A binder for this site on the HTH merR-type domain-containing protein from Holzapfeliella floricola faces mixed chemistry: aliphatic and aromatic side chains on helices, bordered by charged groups and a polar loop. Covering such a surface means balancing burial against solvation.

Target sequence: MDEIKQRKSQPLLKISIVMELTGLTARQIRYYEDQKLINVYRTKGKQRLYSLNQVDILLIIKQHLSDGFNIEDIRAYFDSQKRQKKAVNDKQARRLLFDEMMNNSPFGSSNQHY

Starting nanobody: EVQLVESGGGLVQAGDSLRLSCTASGRTSFILFMAWFRQAPGKEREFVSVIRTILGLADYADSVRGRFSISADSAKNTVYLQMNSLKPEDTAVYYCAVQLIDIDNTYFSEDSIDHWGQGTQVTVSS

The predicted pose of the binder on its target:
């Protein structure tokens, strides 16, 4: 499972293959990179490489714009997603800290309470 | 936010067919996968079928391959599960599931499901 997920994220595809898979021009793909909607790996020779994850993102962008929406809507979605992930992680971290404090306190509500 | 409504469940005899449907509403333009899972009484929920919405690529659990077919009608934001040659073992609550695009991960998995439907009962009598 994790091996397949990691392989899909590996930057193995040249831009010509990405263009064939998505139907986008090189200019469009570079524009979405400039808008920070995808991340692109560069070799020592400055050649761009893309992952299968990035092909999926490009296809969603293409469909979203074809449906009459704009780039800002896509950015807002990804920004909201990042905020939700951070809030969950922060809540989980605070819960673990709270539980640790209660378990080690003579006044805690754990099994150590009498 | 995405809402899912399933329909099409019911009581049938072995060998019969049923067609389930699931309609998505809300922020549907970010849906990457739509899928069906099922849960029989006393068992864990299990994967049935998935469709990748933009490319129309489908996959199936081995237990249903060749009998079930998943399809999508993008104009209606609806996916269908055509269930043929039903067996008593197919008796379960069937759930529609949605995985949204994630900038970090586009791999399908049950752990990555963002929204679940309420479920529809399918009962196959012998």
């Amino acid at each position: 499972m994790d091996e397949i997920k990691q392989r899909k994220s590996q930057p193995l595809l040249k831009i010509s293959i990405v263009m064939e898979l998505t139907g986008l021009t090189a200019r469009q793909i570079r524009y979405y990179e400039d808008q920070k909607l995808i991340n692109v790996y560069r070799t020592k020779g400055k050649q761009r490489l893309y992952s299968l994850n990035q092909v999926d993102i490009l296809l969603i962008i293409k469909q979203h714009l074809s449906d009459g929406f704009n780039i800002e809507d896509i950015r807002a979605y990804f920004d909201s997603q990042k905020r939700q992930k951070k809030a969950v992680n922060d809540k989980q971290a605070r819960r673990l800290l709270f539980d640790e404090m209660m378990n080690n306190s003579p006044f805690g509500s754990s099994n150590q309470h009498y | 936010e995405v809402q899912l409504v399933e329909s099409g469940g019911g009581l049938v005899q072995a060998g019969d067919s049923l067609r389930l449907s699931c309609t998505a509403s809300g922020r549907t333009s970010f849906i990457l996968f739509m899928a069906w899972f099922r849960q029989a009484p006393g068992k864990e929920r299990e994967f049935v079928s998935v469709i990748r919405t933009i490319l129309g690529l489908a996959d199936y659990a081995d237990s249903v391959r060749g009998r079930f077919s998943i399809s999508a009608d993008s104009a209606k934001n609806t996916v269908y599960l055509q269930m043929n040659s039903l067996k008593p073992e197919d008796t379960a609550v069937y759930y529609c599931a949605v995985q949204l695009i994630d900038i970090d991960n586009t791999y399908f998995s049950e752990d990555s499901i963002d929204h679940w439907g309420q479920g529809t009962q399918v009962t196959v009598s012998s």

Numbering is sequential along each chain, with no antibody scheme. All structures and binding effects here were computed, not measured. Each round mutated the best nanobody so far, the baseline.

The first round tried I101G/T106G in CDR3. Ile101 had lain against the target's Asp56, Ile57, Ile60 and Tyr77, while Thr106 hydrogen-bonded to Lys8, Asn53 and Asp56. The calculation strongly disfavored the pair and found no reliable pose. Two glycines probably removed contact surface and loosened the loop.

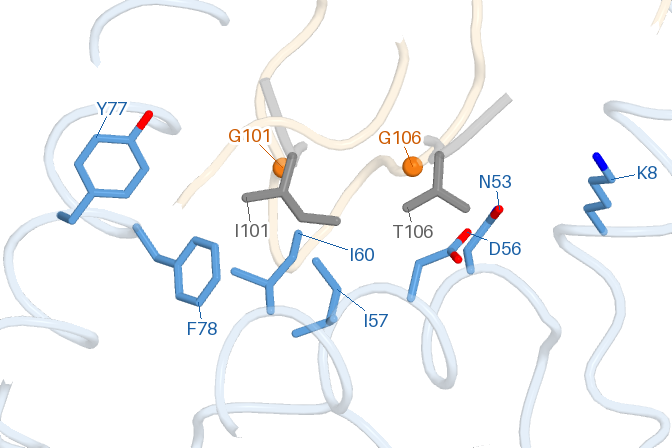
I101G/T106G near target Lys8, Asp56, Ile57 and Ile60, with old side chains gray, new ones orange and target residues blue. Each close-up shows one of several predicted models, with close polar atoms joined by dashes; only those that persist from model to model count as bonds in the text.

I101L/Y107F changed the same isoleucine and a CDR3 tyrosine that grazed the target's Lys5 and Lys8. This was predicted to be harmless but no improvement, so the baseline stood. Leu101 met Ile60 and Phe78, and Phe107 rested against Lys5, Lys8 and Asn53, apparently an even exchange.

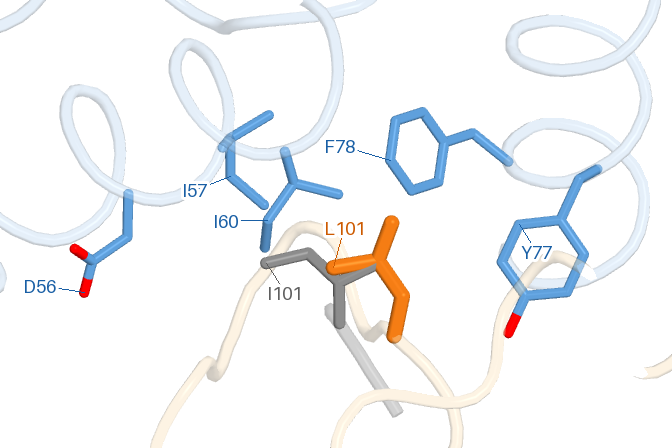
I101L beside target Ile57, Ile60, Tyr77 and Phe78.

R52V/D102K altered two salt-bridging residues: CDR2 Arg52, paired with the target's Asp56, and CDR3 Asp102, paired with Lys85. The predicted effect was strongly negative, and the variant could not be placed with confidence. Valine cannot form an ion pair, and Lys102 might repel Lys85.

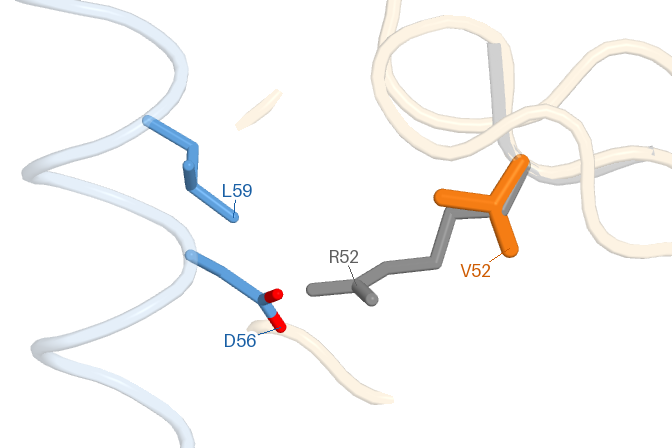
R52V laid onto the earlier pose, near target Asp56 and Leu59.

Next came I54E/I103V. CDR2 Ile54 had covered the target's Leu59 and Ile60, and CDR3 Ile103 touched Ile57 and Phe78. The variant was expected to be a far weaker binder, with no dependable pose. A carboxylate against nonpolar residues seemed the likelier cause, though shortening Ile103 may have contributed.

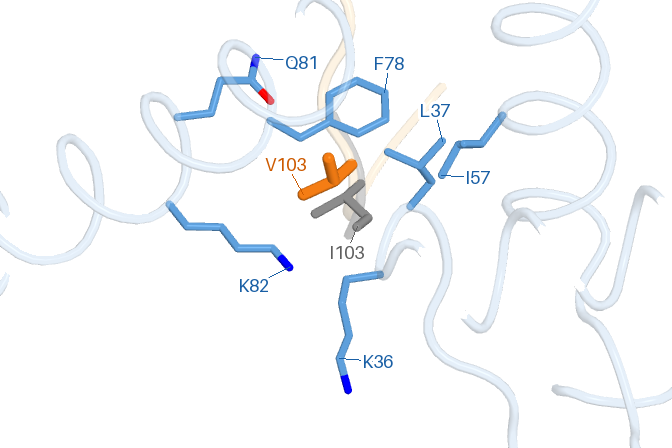
I103V near target Leu37, Ile57 and Phe78.

D102E/D104K replaced two CDR3 aspartates that both paired with the target's Lys85. It was predicted to be very harmful, and the binding mode became uncertain. Glutamate preserved the charge, so suspicion fell on placing Lys104 near another lysine, although the mutations were not separated.

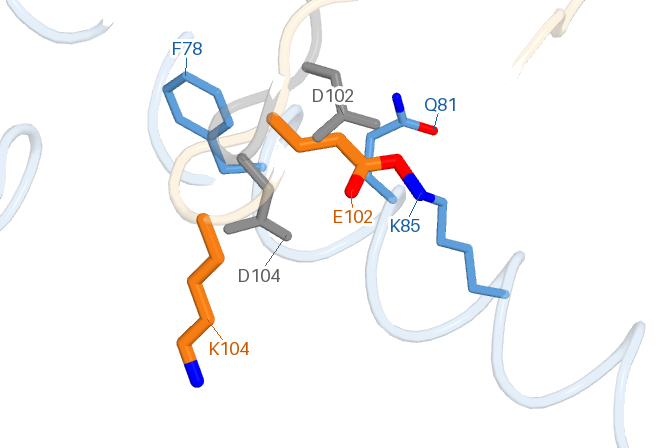
D102E/D104K near target Gln81 and Lys85.

L100R/D104S revisited that Asp104 bridge, along with CDR3 Leu100, which leaned on the target's Tyr77. The calculation was essentially indifferent, and neither mutation was kept. Arg100 only brushed Tyr77, while Ser104 hydrogen-bonded to Lys85, suggesting that a neutral polar group could stand in for the acid.

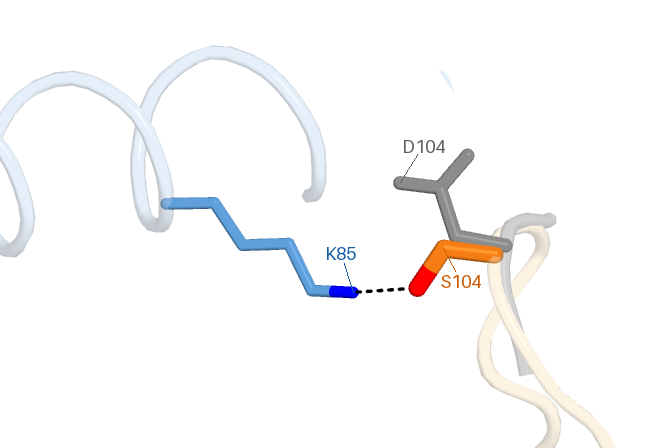
D104S beside target Lys85.

In L55I/I103P, the outgoing CDR2 leucine had touched the target's Leu59; Ile103 had contacted Ile57 and Phe78 and made a backbone hydrogen bond to Gln81. The pair was heavily disfavored by the calculation, leaving no credible pose. Proline lacks an amide hydrogen and could have distorted CDR3, though the new branching at 55 might also have mattered.

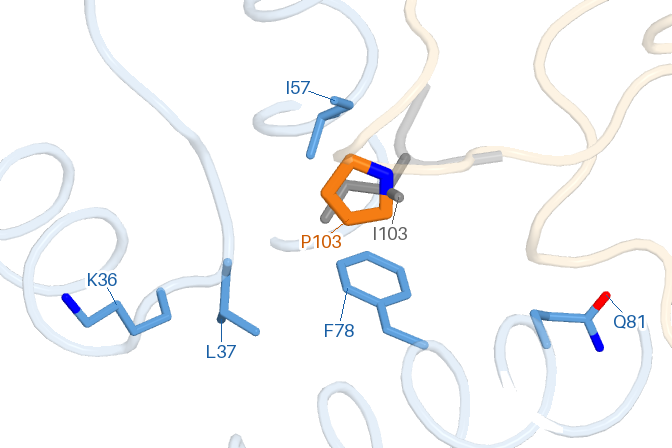
I103P near target Ile57, Phe78 and Gln81.

R52F/Y107F replaced the arginine bridging to the target's Asp56 and the tyrosine skirting Lys5 and Lys8. Predicted binding fell sharply, and no convincing complex emerged. Since Phe107 had been tolerated in another pairing, losing Arg52 was the more plausible explanation.

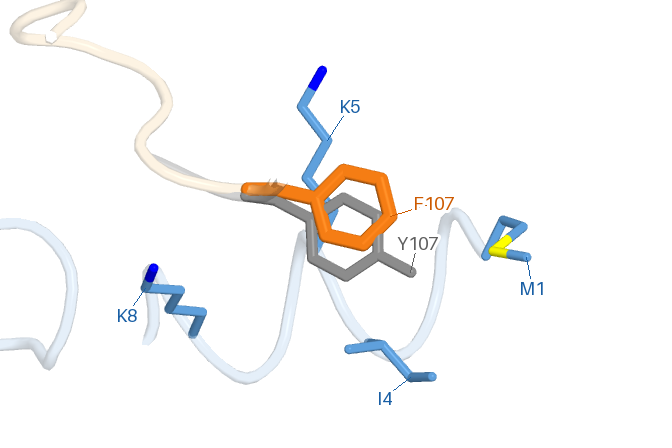
Y107F laid onto the earlier pose, near target Ile4, Lys5 and Lys8.

F30W/Y107E changed that tyrosine along with CDR1 Phe30, which sat against the target's His64, Ile74 and Tyr77. The predicted effect was positive, and this became the baseline. Trp30 kept those partners and reached Ile60 and Phe78, while Glu107 hydrogen-bonded to Ser9. The pose shifted, pairing binder Asp104 with target Lys82 but costing Ile101 its backbone hydrogen bonds. The larger ring plausibly filled the hydrophobic patch better, though glutamate may also have suited the basic loop.

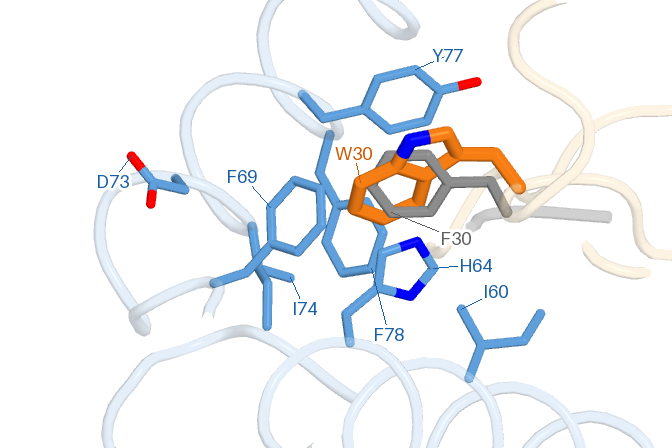
F30W among target Ile60, His64, Ile74, Tyr77 and Phe78.

By the D102Y/I103L round, Asp102 only grazed the target's Lys85, and Ile103 lay against Leu37, Ile57, Phe78 and Lys82. Predicted binding hardly changed, so the baseline remained. In a shifted pose, Tyr102 met Gln81 and Leu103 retained the nonpolar partners, but the binder's Asp104 lost its bridge to Lys82. Gains and losses may have cancelled.

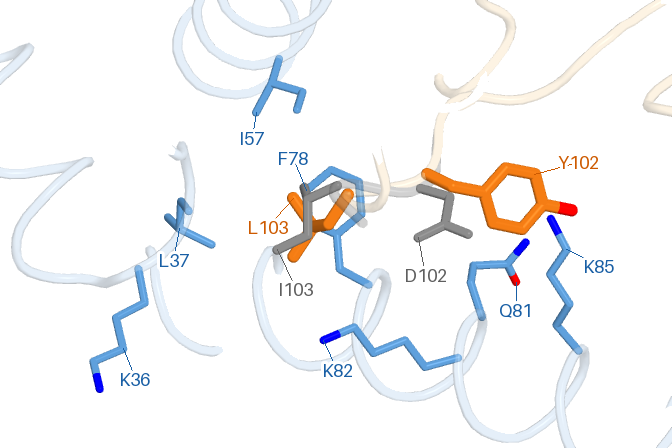
D102Y/I103L near target Leu37, Ile57, Phe78 and Gln81.

S29D/I101V involved CDR1 Ser29, hydrogen-bonded to the target's His64, and Ile101, now against Ile57, Ile60, Tyr77 and Phe78. The calculation favored the pair, and both were carried forward. Asp29 kept the His64 bond, Val101 gave up only Tyr77, and binder Asp59 gained a salt bridge to target Arg7. The smaller valine may have let the nanobody settle differently, but the local contacts did not explain the gain.

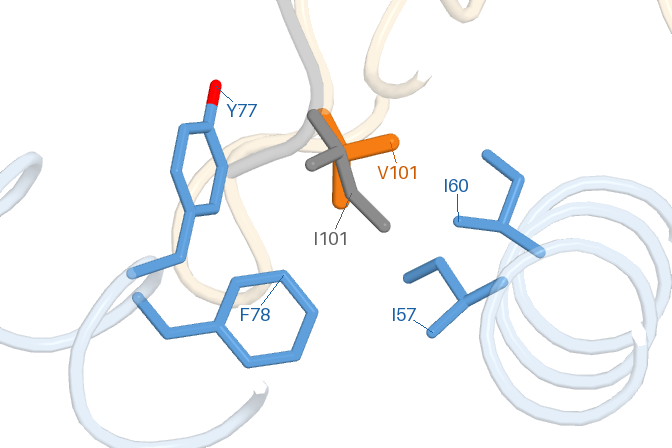
I101V beside target Ile57, Ile60, Tyr77 and Phe78.

W30P/L100G replaced the tryptophan spanning the target's hydrophobic patch and a leucine lightly touching Tyr77 and Gln81. A much weaker binder was expected, and its position was unresolved. Losing the indole was probably costly, and both substitutions could have disturbed their loops.

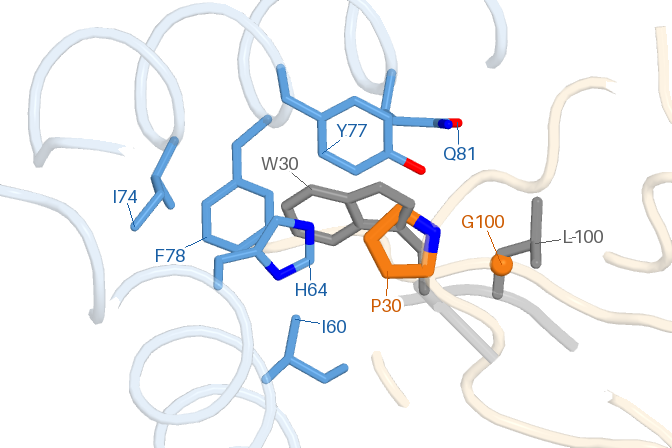
W30P/L100G near target Ile60, His64, Tyr77 and Phe78.

V101T/F108W acted within CDR3, where Val101 contacted the target's Ile57, Ile60 and Phe78, and Phe108 lay against Arg7. This was predicted to do substantial harm. Thr101 kept the same neighbors, Trp108 merely skimmed Asn53, and the bridge from binder Asp59 to Arg7 disappeared. Either a hydroxyl in nonpolar surroundings or the bulkier ring could have been responsible.

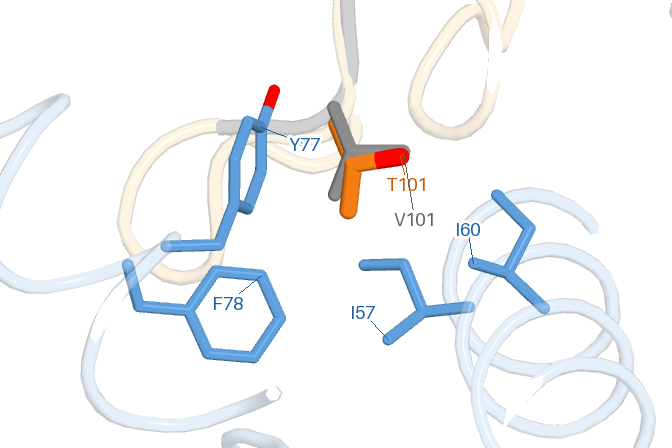
V101T beside target Ile57, Ile60 and Phe78.

D29S/T106D restored serine where Asp29 bonded to the target's His64, and replaced Thr106, then touching Ile57 and hydrogen-bonded to Asn53. The combination was predicted to be helpful and became the baseline. Ser29 held the His64 bond, Asp106 made a backbone-to-backbone hydrogen bond with Ser9, and binder Asp104 gained a hydrogen bond to target Asn39. CDR3 may have fitted the target's loops better, though the reversion could share the credit.

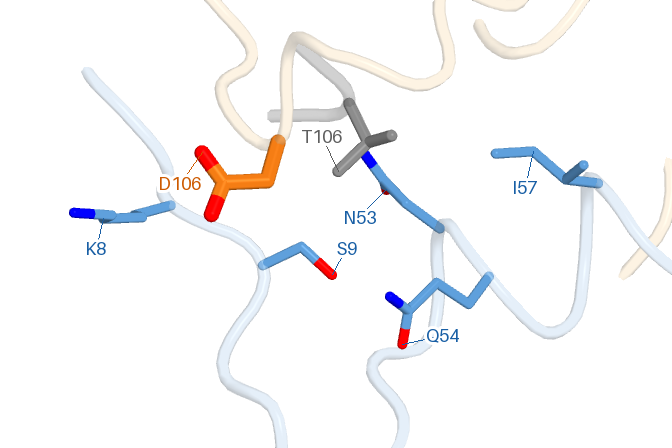
T106D near target Lys8, Ser9 and Asn53.

R27I/D114E changed CDR1 Arg27, in marginal contact with the target's Tyr77, and CDR3 Asp114, salt-bridged to Lys85. The calculation went strongly against it and gave no trustworthy pose. These contacts did not readily explain so large a loss; the residues may have supported the loops' shapes.

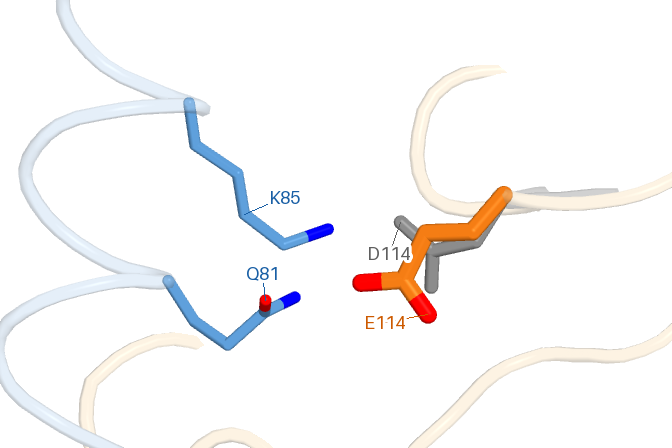
D114E laid onto the earlier pose, near target Gln81 and Lys85.

D59Y/D104Y replaced CDR2 Asp59, paired with the target's Arg7, and Asp104, bonded to Asn39 and Lys82. The predicted effect was neutral, and the baseline was retained. Tyr59 touched Ile4 and Tyr104 lay along Lys82, so added surface contact perhaps offset the lost salt bridges.

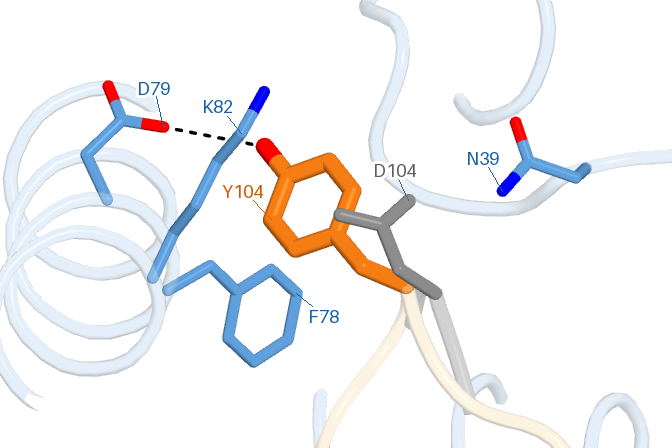
D104Y near target Asn39, Phe78 and Lys82.

The best design overall carried F30W/I101V/T106D/Y107E. It was expected to be a far stronger binder than the start, although its modelled interface was only moderately confident.

Final nanobody: EVQLVESGGGLVQAGDSLRLSCTASGRTSWILFMAWFRQAPGKEREFVSVIRTILGLADYADSVRGRFSISADSAKNTVYLQMNSLKPEDTAVYYCAVQLVDIDNDEFSEDSIDHWGQGTQVTVSS

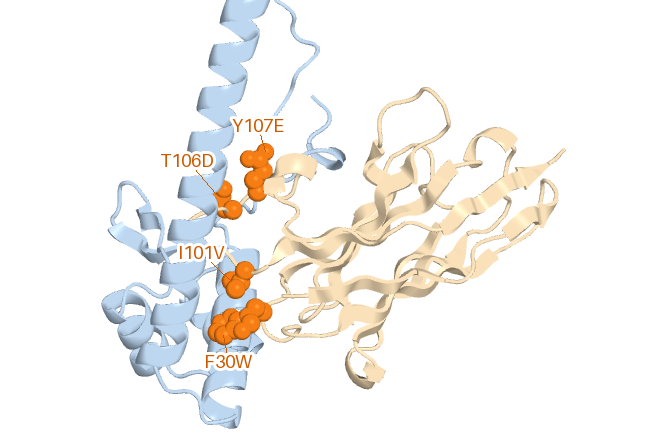
The final complex, with the target pale blue, the binder pale orange and side chains that differ from the start as orange spheres.

The predictions favored a hydrophobic center with polar edges, though paired mutations left each position's share uncertain. On the binder, that meant a large aromatic at 30 over the target's Ile60, Ile74, Tyr77 and Phe78, and aliphatic residues at 101 and 103 against Ile57 and Phe78, with valine at 101 in the best design. Binder Ile54 and Leu55 covered target Leu59, and both variants lacking Arg52, the partner of target Asp56, fared badly.

At the edges, the calculation favored designs with acids at binder 106 and 107, beside the target's loop from Gln6 to Ser9, while 59, 102 and 104 tolerated some neutral replacements. The predictions argued against lysines facing the target's Lys85, polar groups at binder 54 or 101, glycine or proline at the contacting loop positions tried, and changing Arg27 and Asp114 together.